Engineer: The binder covers a surface where strands bearing aromatic and aliphatic side chains meet helices and loops dotted with acidic ones. The target is an Activator of Hsp90 ATPase homologue 1/2-like C-terminal domain-containing protein from Hyphomicrobiales.

Target: MTRTLNAPRALVWKAWTEPEHIVRWWGPRNYTTKIIKQDVRVGGEWRYQQETPEGDAYVFIGKFLEVVEPEKLVNTFGVEGMFEDKTLVETHTFEERDGKTFYRSISRFDTIEERDGMVASGMEGGARESMDKLEELLADLQQA

Starting nanobody: EVQLVESGGGLVQAGGSLRLSCVASGILRKDGLLAWYRQPPGNERDWVATIIMGYLWYADSVKGRFTVSRDNAKNTLYLQMNSLEPEDTATYYCWDKPNNIWGQGTLVTVSS

Folding the sequences together gives this model.
């Protein structure tokens, strides 16, 4: 997935790494996000709770594998109680261009079938909602 | 109330393929957790695969052979099972976590 974000890379990095920002953009609209852990270092844990409007809750977890501020984050991705040691790995890269940030994400899966299933199940729609919320947050943060 | 109905089970020879369907008769949550479980004869129910927010997870025993997917327009969860082995013999159930509802199951028998 790629996206051009209308903000300096330093601000985008803060939005990805600081709990007070992550709670405002991470996840689908109308979900409530709590940050339980956000230890942005190699080997550090991240742990976010999401609660639906109906009161169902999911805890997403992972570890940071690479942290190269302000250009690259690599993390594992799983769900507490079910997928804590899974090998899904996300790579996030940030390039600054003309005062804006070119964002790219790449997900590595265990098999080609898992990748194709993710595309077929509409992952793109959920990721788009999170990216739309991020752009709204970045705009709010830049108002004077 | 949501109800889930599995279908597509049957008898297949080892190395064969089946596609299971789980059709919902109510509203499924778009980003909610949906899963496949299986219960081998005389054993406890084991986790097979999960889809949540478009992310997919598989038990180690089925990785590379099984694929889970969903079609929100049809309220349907699928399990494509390839390279079936006799140990895949089980009743397969779908589970919708937000409503905590299980289907009644569909039997898969893999003969050697």

How should I read the swaps made to this nanobody?

Analyst: The structures, and whether binding goes up or down, come from computation, with no measurement to confirm them. Numbering is sequential along each chain, not an antibody scheme.

Engineer: The first design swaps aspartate 31 to tyrosine in CDR1 and tyrosine 55 to lysine in CDR2. What happens?

Analyst: Predicted affinity rises, and this becomes the working design. Binder Asp31 sits near the like charge of target Glu129, whereas tyrosine hydrogen-bonds to that glutamate and the target's Gly126 backbone. Lys55 still lies against target Phe77 and Leu88, and turns a hydrogen bond with Glu90 into a salt bridge. Both swaps plausibly suit the acidic surroundings.

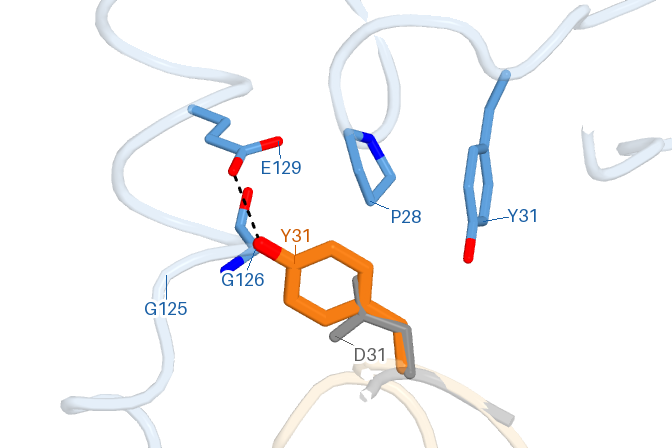
Aspartate 31 to tyrosine, with the old side chain gray, the new one orange, and target residues including Gly126 and Glu129 blue. Dashes in these pictures mark polar contacts in a single prediction; some don't hold up in repeat predictions, and the text doesn't count them.

Engineer: What about arginine 29 to isoleucine in CDR1, isoleucine 51 to alanine and leucine 56 to lysine in CDR2, and lysine 97 to tyrosine in CDR3?

Analyst: Predicted affinity falls sharply, so none is kept. No reliable pose emerges. Losing Arg29's salt bridge to target Asp56 may contribute, but there are no new contacts to judge by.

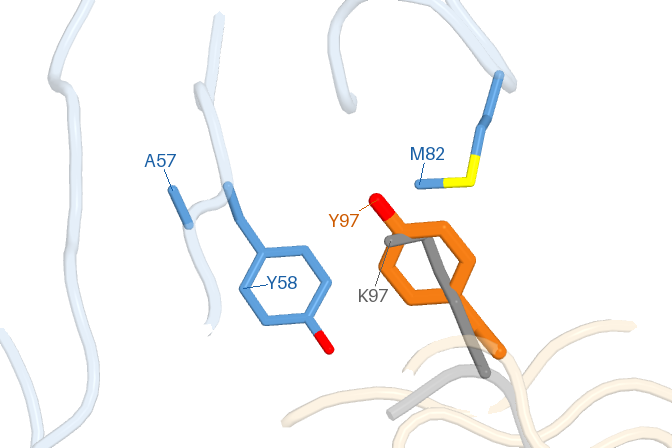
Lysine 97 to tyrosine, overlaid on the earlier pose near target Tyr58 and Met82.

Engineer: And arginine 29 to lysine, with isoleucine 51 to glutamine, glycine 54 to tryptophan and leucine 56 to methionine in CDR2?

Analyst: These are predicted to impair binding, and the working design stands. Lys29 preserves the bridge to target Asp56, Gln51 meets target Met123, and Met56 meets target Met118. Trp54 spreads over the target's Met123, Gly126, Ala127 and Ser130, while binder Tyr31 leaves target Gly125. Since contacts are mostly gained, they don't explain the decline.

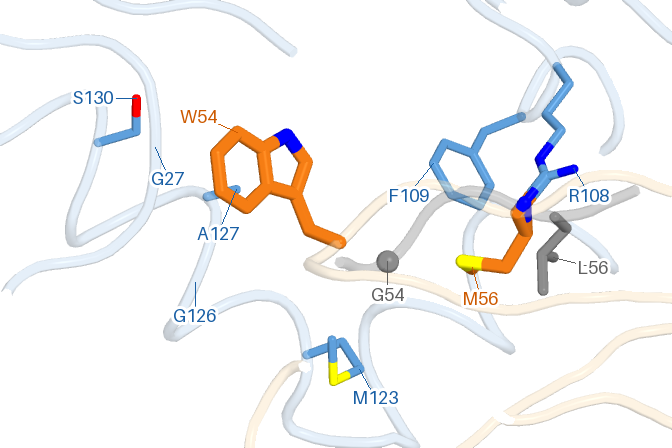
Glycine 54 to tryptophan and leucine 56 to methionine, with target Met123, Gly126, Ala127 and Ser130.

Engineer: Suppose we take arginine 29 to histidine, tyrosine 31 to aspartate, lysine 55 to tyrosine and, also in CDR2, tryptophan 57 to phenylalanine.

Analyst: Predicted affinity is about level, so the working design stays. The salt bridges to target Asp56 and Glu90 go, as does the hydrogen bond to Glu129, though binder His29 hydrogen-bonds to Asp56. Phe57 gains target Gly78 and loses Phe77 and Leu88. Two swaps undo the first design, so something else here may compensate.

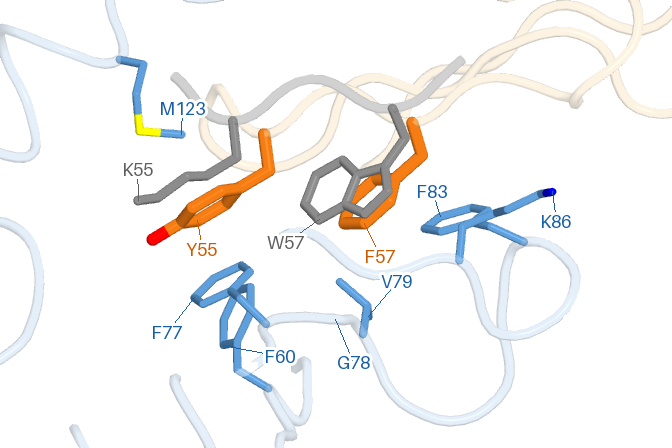
Tryptophan 57 to phenylalanine and lysine 55 to tyrosine, with target Phe60, Phe77, Phe83 and Lys86.

Engineer: How do tyrosine 31 to isoleucine and leucine 56 to tyrosine fare?

Analyst: Predicted affinity decreases greatly, and both are dropped. The binder can't be placed with confidence. Isoleucine's side chain cannot hydrogen-bond to target Glu129, and tyrosine may fit poorly where Leu56 grazes target Leu88 and Met118, but both explanations are conjecture.

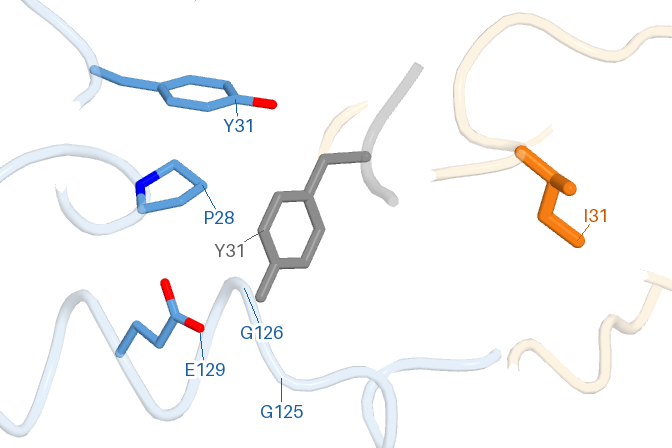
Tyrosine 31 to isoleucine, superimposed on the earlier pose beside target Pro28 and Glu129.

Engineer: Take leucine 33 to isoleucine in CDR1, plus threonine 50 to alanine, glycine 54 to alanine and tyrosine 58 to phenylalanine in CDR2.

Analyst: Predicted affinity hardly moves, and nothing carries forward. Ile33 keeps target Tyr58 and Met82 and adds Phe83, which binder position 50 still touches. Ala54 reaches target Glu124, while binder Tyr31 loses its hydrogen bond to target Gly126. Small gains and losses may cancel.

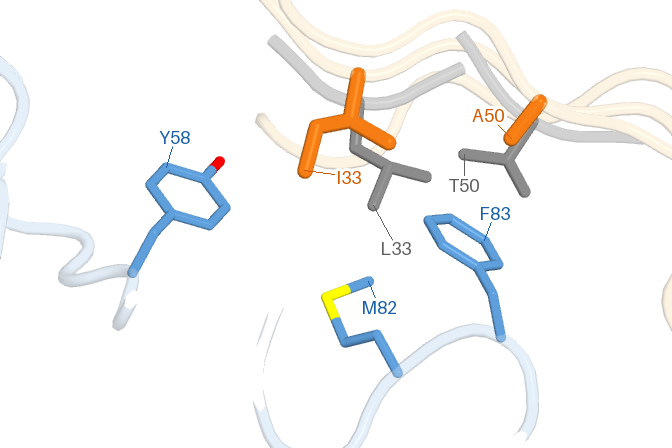
Leucine 33 to isoleucine and threonine 50 to alanine, with target Tyr58, Met82 and Phe83.

Engineer: What does tryptophan 57 to phenylalanine do alone?

Analyst: Predicted affinity increases greatly, giving a new working design. The smaller ring keeps target Phe77, Lys86 and Leu88, and exchanges Val79 and Phe83 for Gly78 and Thr87. Binder Leu33 picks up Phe83. Tryptophan's hydrogen bond to the target's Lys86 backbone is lost, which suggests that the ring's fit matters more here than that bond.

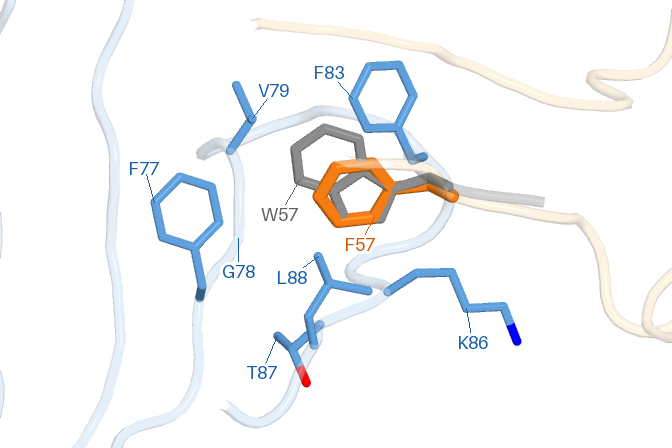
Tryptophan 57 to phenylalanine, among target Phe77, Gly78, Lys86, Thr87 and Leu88.

Engineer: And lysine 55 to arginine, with tryptophan 95 to tyrosine in CDR3?

Analyst: The pair is predicted to impair binding and is set aside. Arg55 has the same partners as lysine, including target Glu90. Trp95 only brushes target Met82, and Tyr95 makes no consistent contact. Such small differences leave the cause unclear.

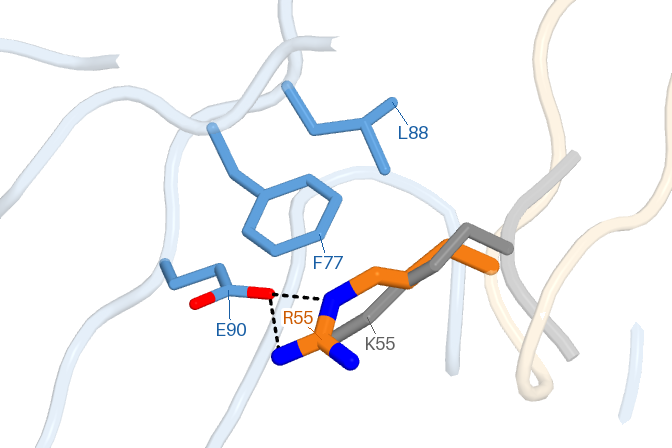
Lysine 55 to arginine, with target Phe77, Leu88 and Glu90.

Engineer: Consider leucine 33 to tryptophan, isoleucine 52 to leucine and glycine 54 to serine, along with proline 98 to asparagine in CDR3.

Analyst: Predicted affinity rises, and all four join the working design. Trp33 keeps target Tyr58 and Met82 and adds Val79 and Gly81, while the binder's framework Tyr37 takes over target Phe83. In CDR2, Leu52 trades target Phe60 for Val79, and Ser54 makes only glancing contact. Asn98 hydrogen-bonds to target Asp56 and Tyr58, as proline's side chain cannot. Broader packing and new polar bonds may both help, but neither is isolated.

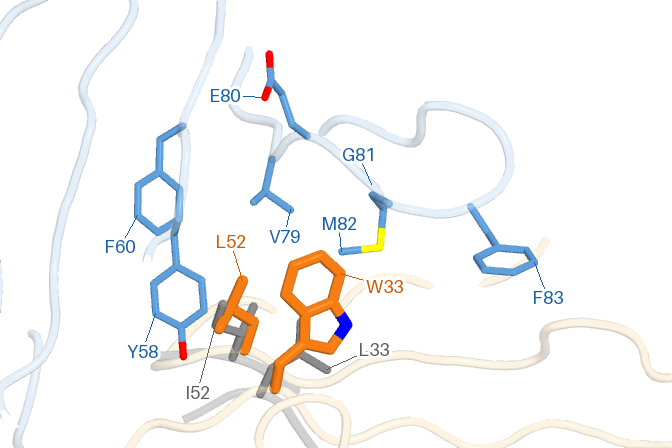
Leucine 33 to tryptophan and isoleucine 52 to leucine, with target Tyr58, Val79, Gly81 and Met82.

Engineer: What comes of arginine 29 to serine, tyrosine 31 to methionine, lysine 55 to glycine and tyrosine 58 to isoleucine?

Analyst: A steep fall in predicted affinity, so the working design holds. There is no trustworthy pose, but the swaps remove side chains that bond to target Asp56, Glu129 and Glu90, which is a plausible cost.

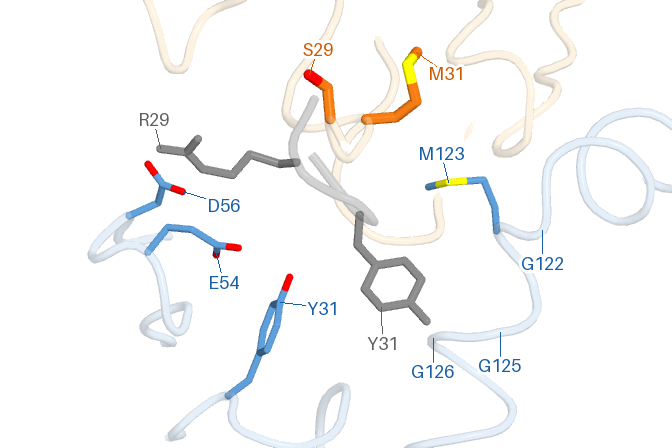
Tyrosine 31 to methionine and arginine 29 to serine, placed on the earlier pose near target Glu54, Asp56 and Gly126.

Engineer: How about threonine 50 to tryptophan, leucine 52 to phenylalanine, serine 54 to valine and asparagine 98 to aspartate?

Analyst: This design is predicted to impair binding severely and is discarded. Its placement is uncertain. Larger rings might crowd the target's Met82, Tyr58 and Val79, and Asp98 would put a negative charge beside target Asp56.

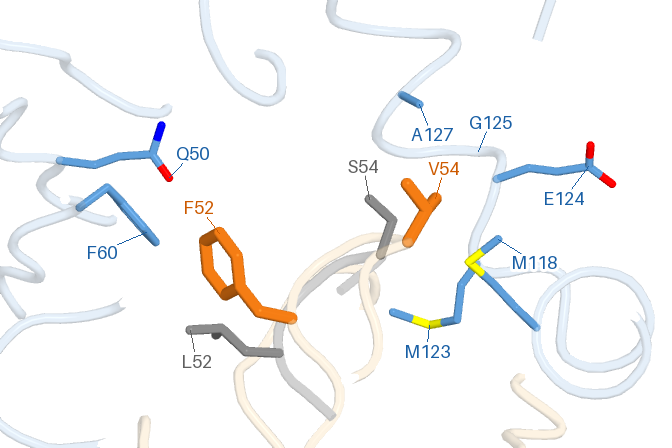
Leucine 52 to phenylalanine and serine 54 to valine, with target Phe60, Met118 and Met123.

Engineer: And tryptophan 33 to isoleucine with tyrosine 58 to arginine?

Analyst: Predicted affinity decreases, so neither stays. Arg58 gains a salt bridge to target Glu114, but Ile33 loses target Val79 and Gly81, the pose shifts, and binder Tyr37 leaves target Phe83. The lost packing may outweigh the new charge pair.

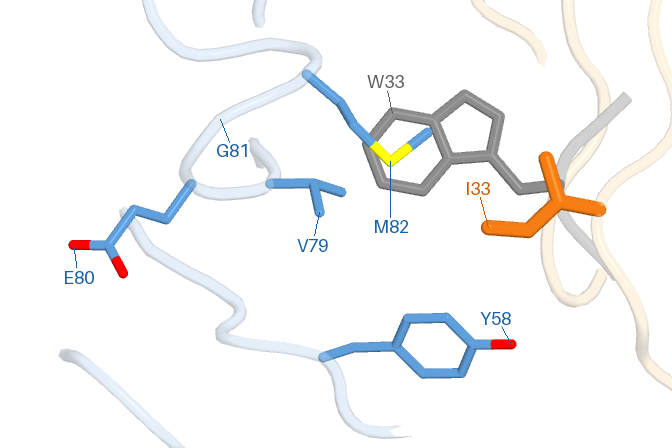
Tryptophan 33 to isoleucine, beside target Tyr58, Val79, Gly81 and Met82.

Engineer: What of tyrosine 31 to aspartate and serine 54 to glycine?

Analyst: Predicted affinity falls, leaving the working design unchanged. Asp31 keeps a hydrogen bond to the target's Gly126 backbone, but faces Glu129 with a like charge where tyrosine bonds to it. Position 54 touches only lightly either way, so repulsion is a reasonable suspect, though the swaps aren't separated.

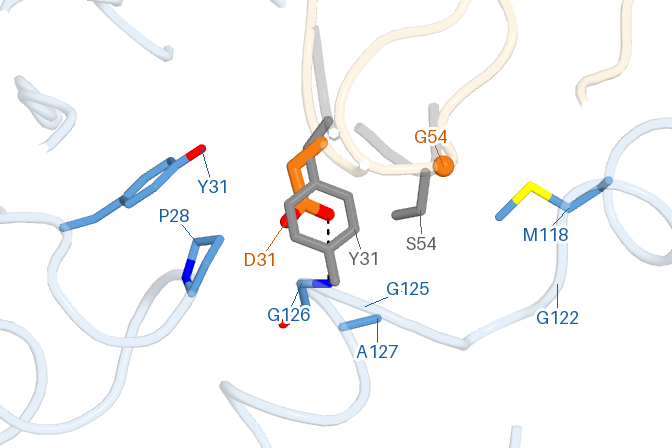
Tyrosine 31 to aspartate and serine 54 to glycine, with target Pro28, Met118 and Gly126.

Engineer: Threonine 50 to isoleucine, by itself?

Analyst: Predicted affinity decreases sharply, and threonine stays. The side chain switches from target Met82 to Phe83, while binder Trp33, Tyr37 and Trp47 lose target Gly81, Phe83 and Glu84 respectively. Extra bulk may disturb how these neighbours meet the loop. That fits the earlier designs containing alanine and tryptophan here, although both had other swaps.

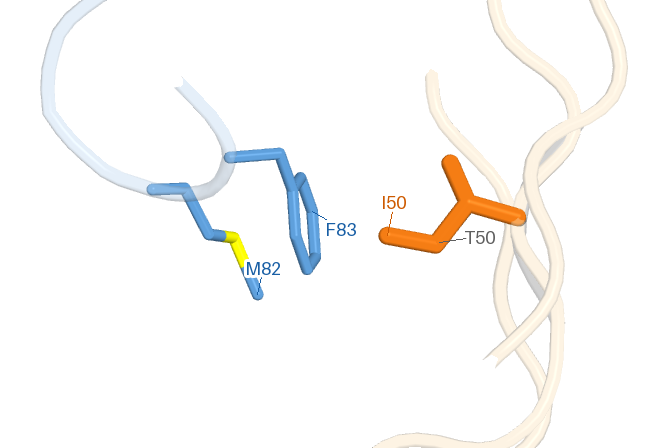
Threonine 50 to isoleucine, next to target Met82 and Phe83.

Engineer: And leucine 52 to arginine alone?

Analyst: It is predicted to impair binding greatly, so leucine remains. No dependable pose is found. Leu52 rests against target Tyr58 and Val79, a hydrophobic patch that probably accommodates a long, charged side chain poorly.

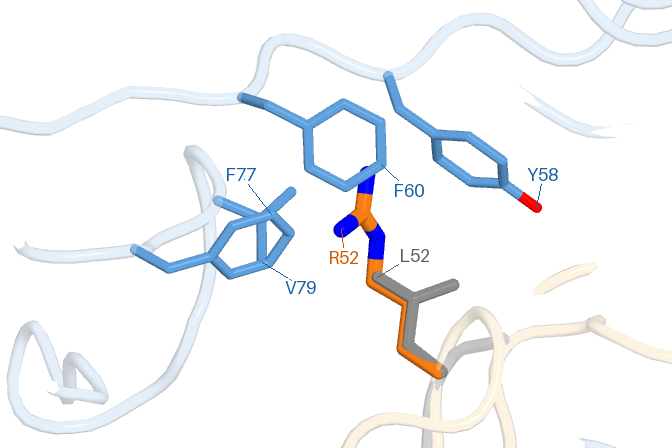
Leucine 52 to arginine, overlaid on the earlier pose among target Tyr58, Phe60, Phe77 and Val79.

Engineer: What happens with serine 54 to leucine and tyrosine 58 to lysine?

Analyst: Predicted affinity increases, and both enter the working design. Leu54 settles against target Gly122 and Met123, where serine only skims the surface. Lys58 replaces tyrosine's packing against target Glu114 with salt bridges to Asp110 and Glu114. Either gain may offset binder Tyr31's lost hydrogen bond to target Gly126.

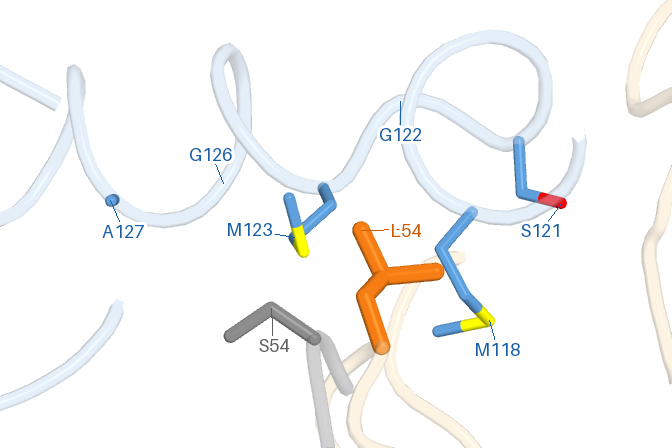
Serine 54 to leucine, with target Met118, Gly122 and Met123.

Engineer: Which design is best overall?

Analyst: That one, with predicted affinity far above the start. It carries Tyr31, Trp33, Leu52, Leu54, Lys55, Phe57, Lys58 and Asn98, and its interface is modelled with confidence.

Final nanobody: EVQLVESGGGLVQAGGSLRLSCVASGILRKYGWLAWYRQPPGNERDWVATILMLKLFKADSVKGRFTVSRDNAKNTLYLQMNSLEPEDTATYYCWDKNNNIWGQGTLVTVSS

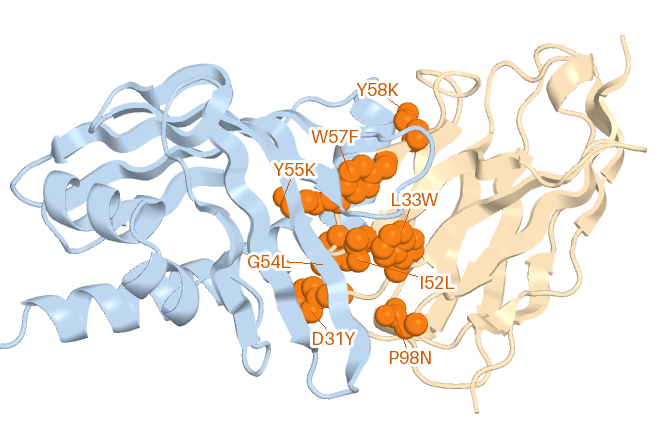
The whole final complex, with the target pale blue, the binder pale orange, and side chains that differ from the start as orange spheres.

Engineer: So what does this target want from a binder?

Analyst: The predictions favor carefully sized hydrophobic side chains over its strands and the adjoining loop. Phe57, against target Phe77 and Leu88, is the clearest case, and the only gain traced to a single swap. Trp33 and Leu52 cover target Tyr58 and Val79, compact Thr50 meets target Met82, and Leu54 extends the packing to target Met123.

They also favor positive charges or hydrogen-bond donors opposite the target's acids: binder Arg29 and Asn98 for Asp56, Lys55 for Glu90, Lys58 for Asp110 and Glu114, and Lys30 and Tyr31 for Glu129.

On the binder, they argue against added bulk at 50, arginine at 52 and tryptophan at 57, and less firmly against aspartate at 31. Extra contacts alone are a poor guide, since the designs containing Trp54 or Arg58 gain some and still lose predicted affinity.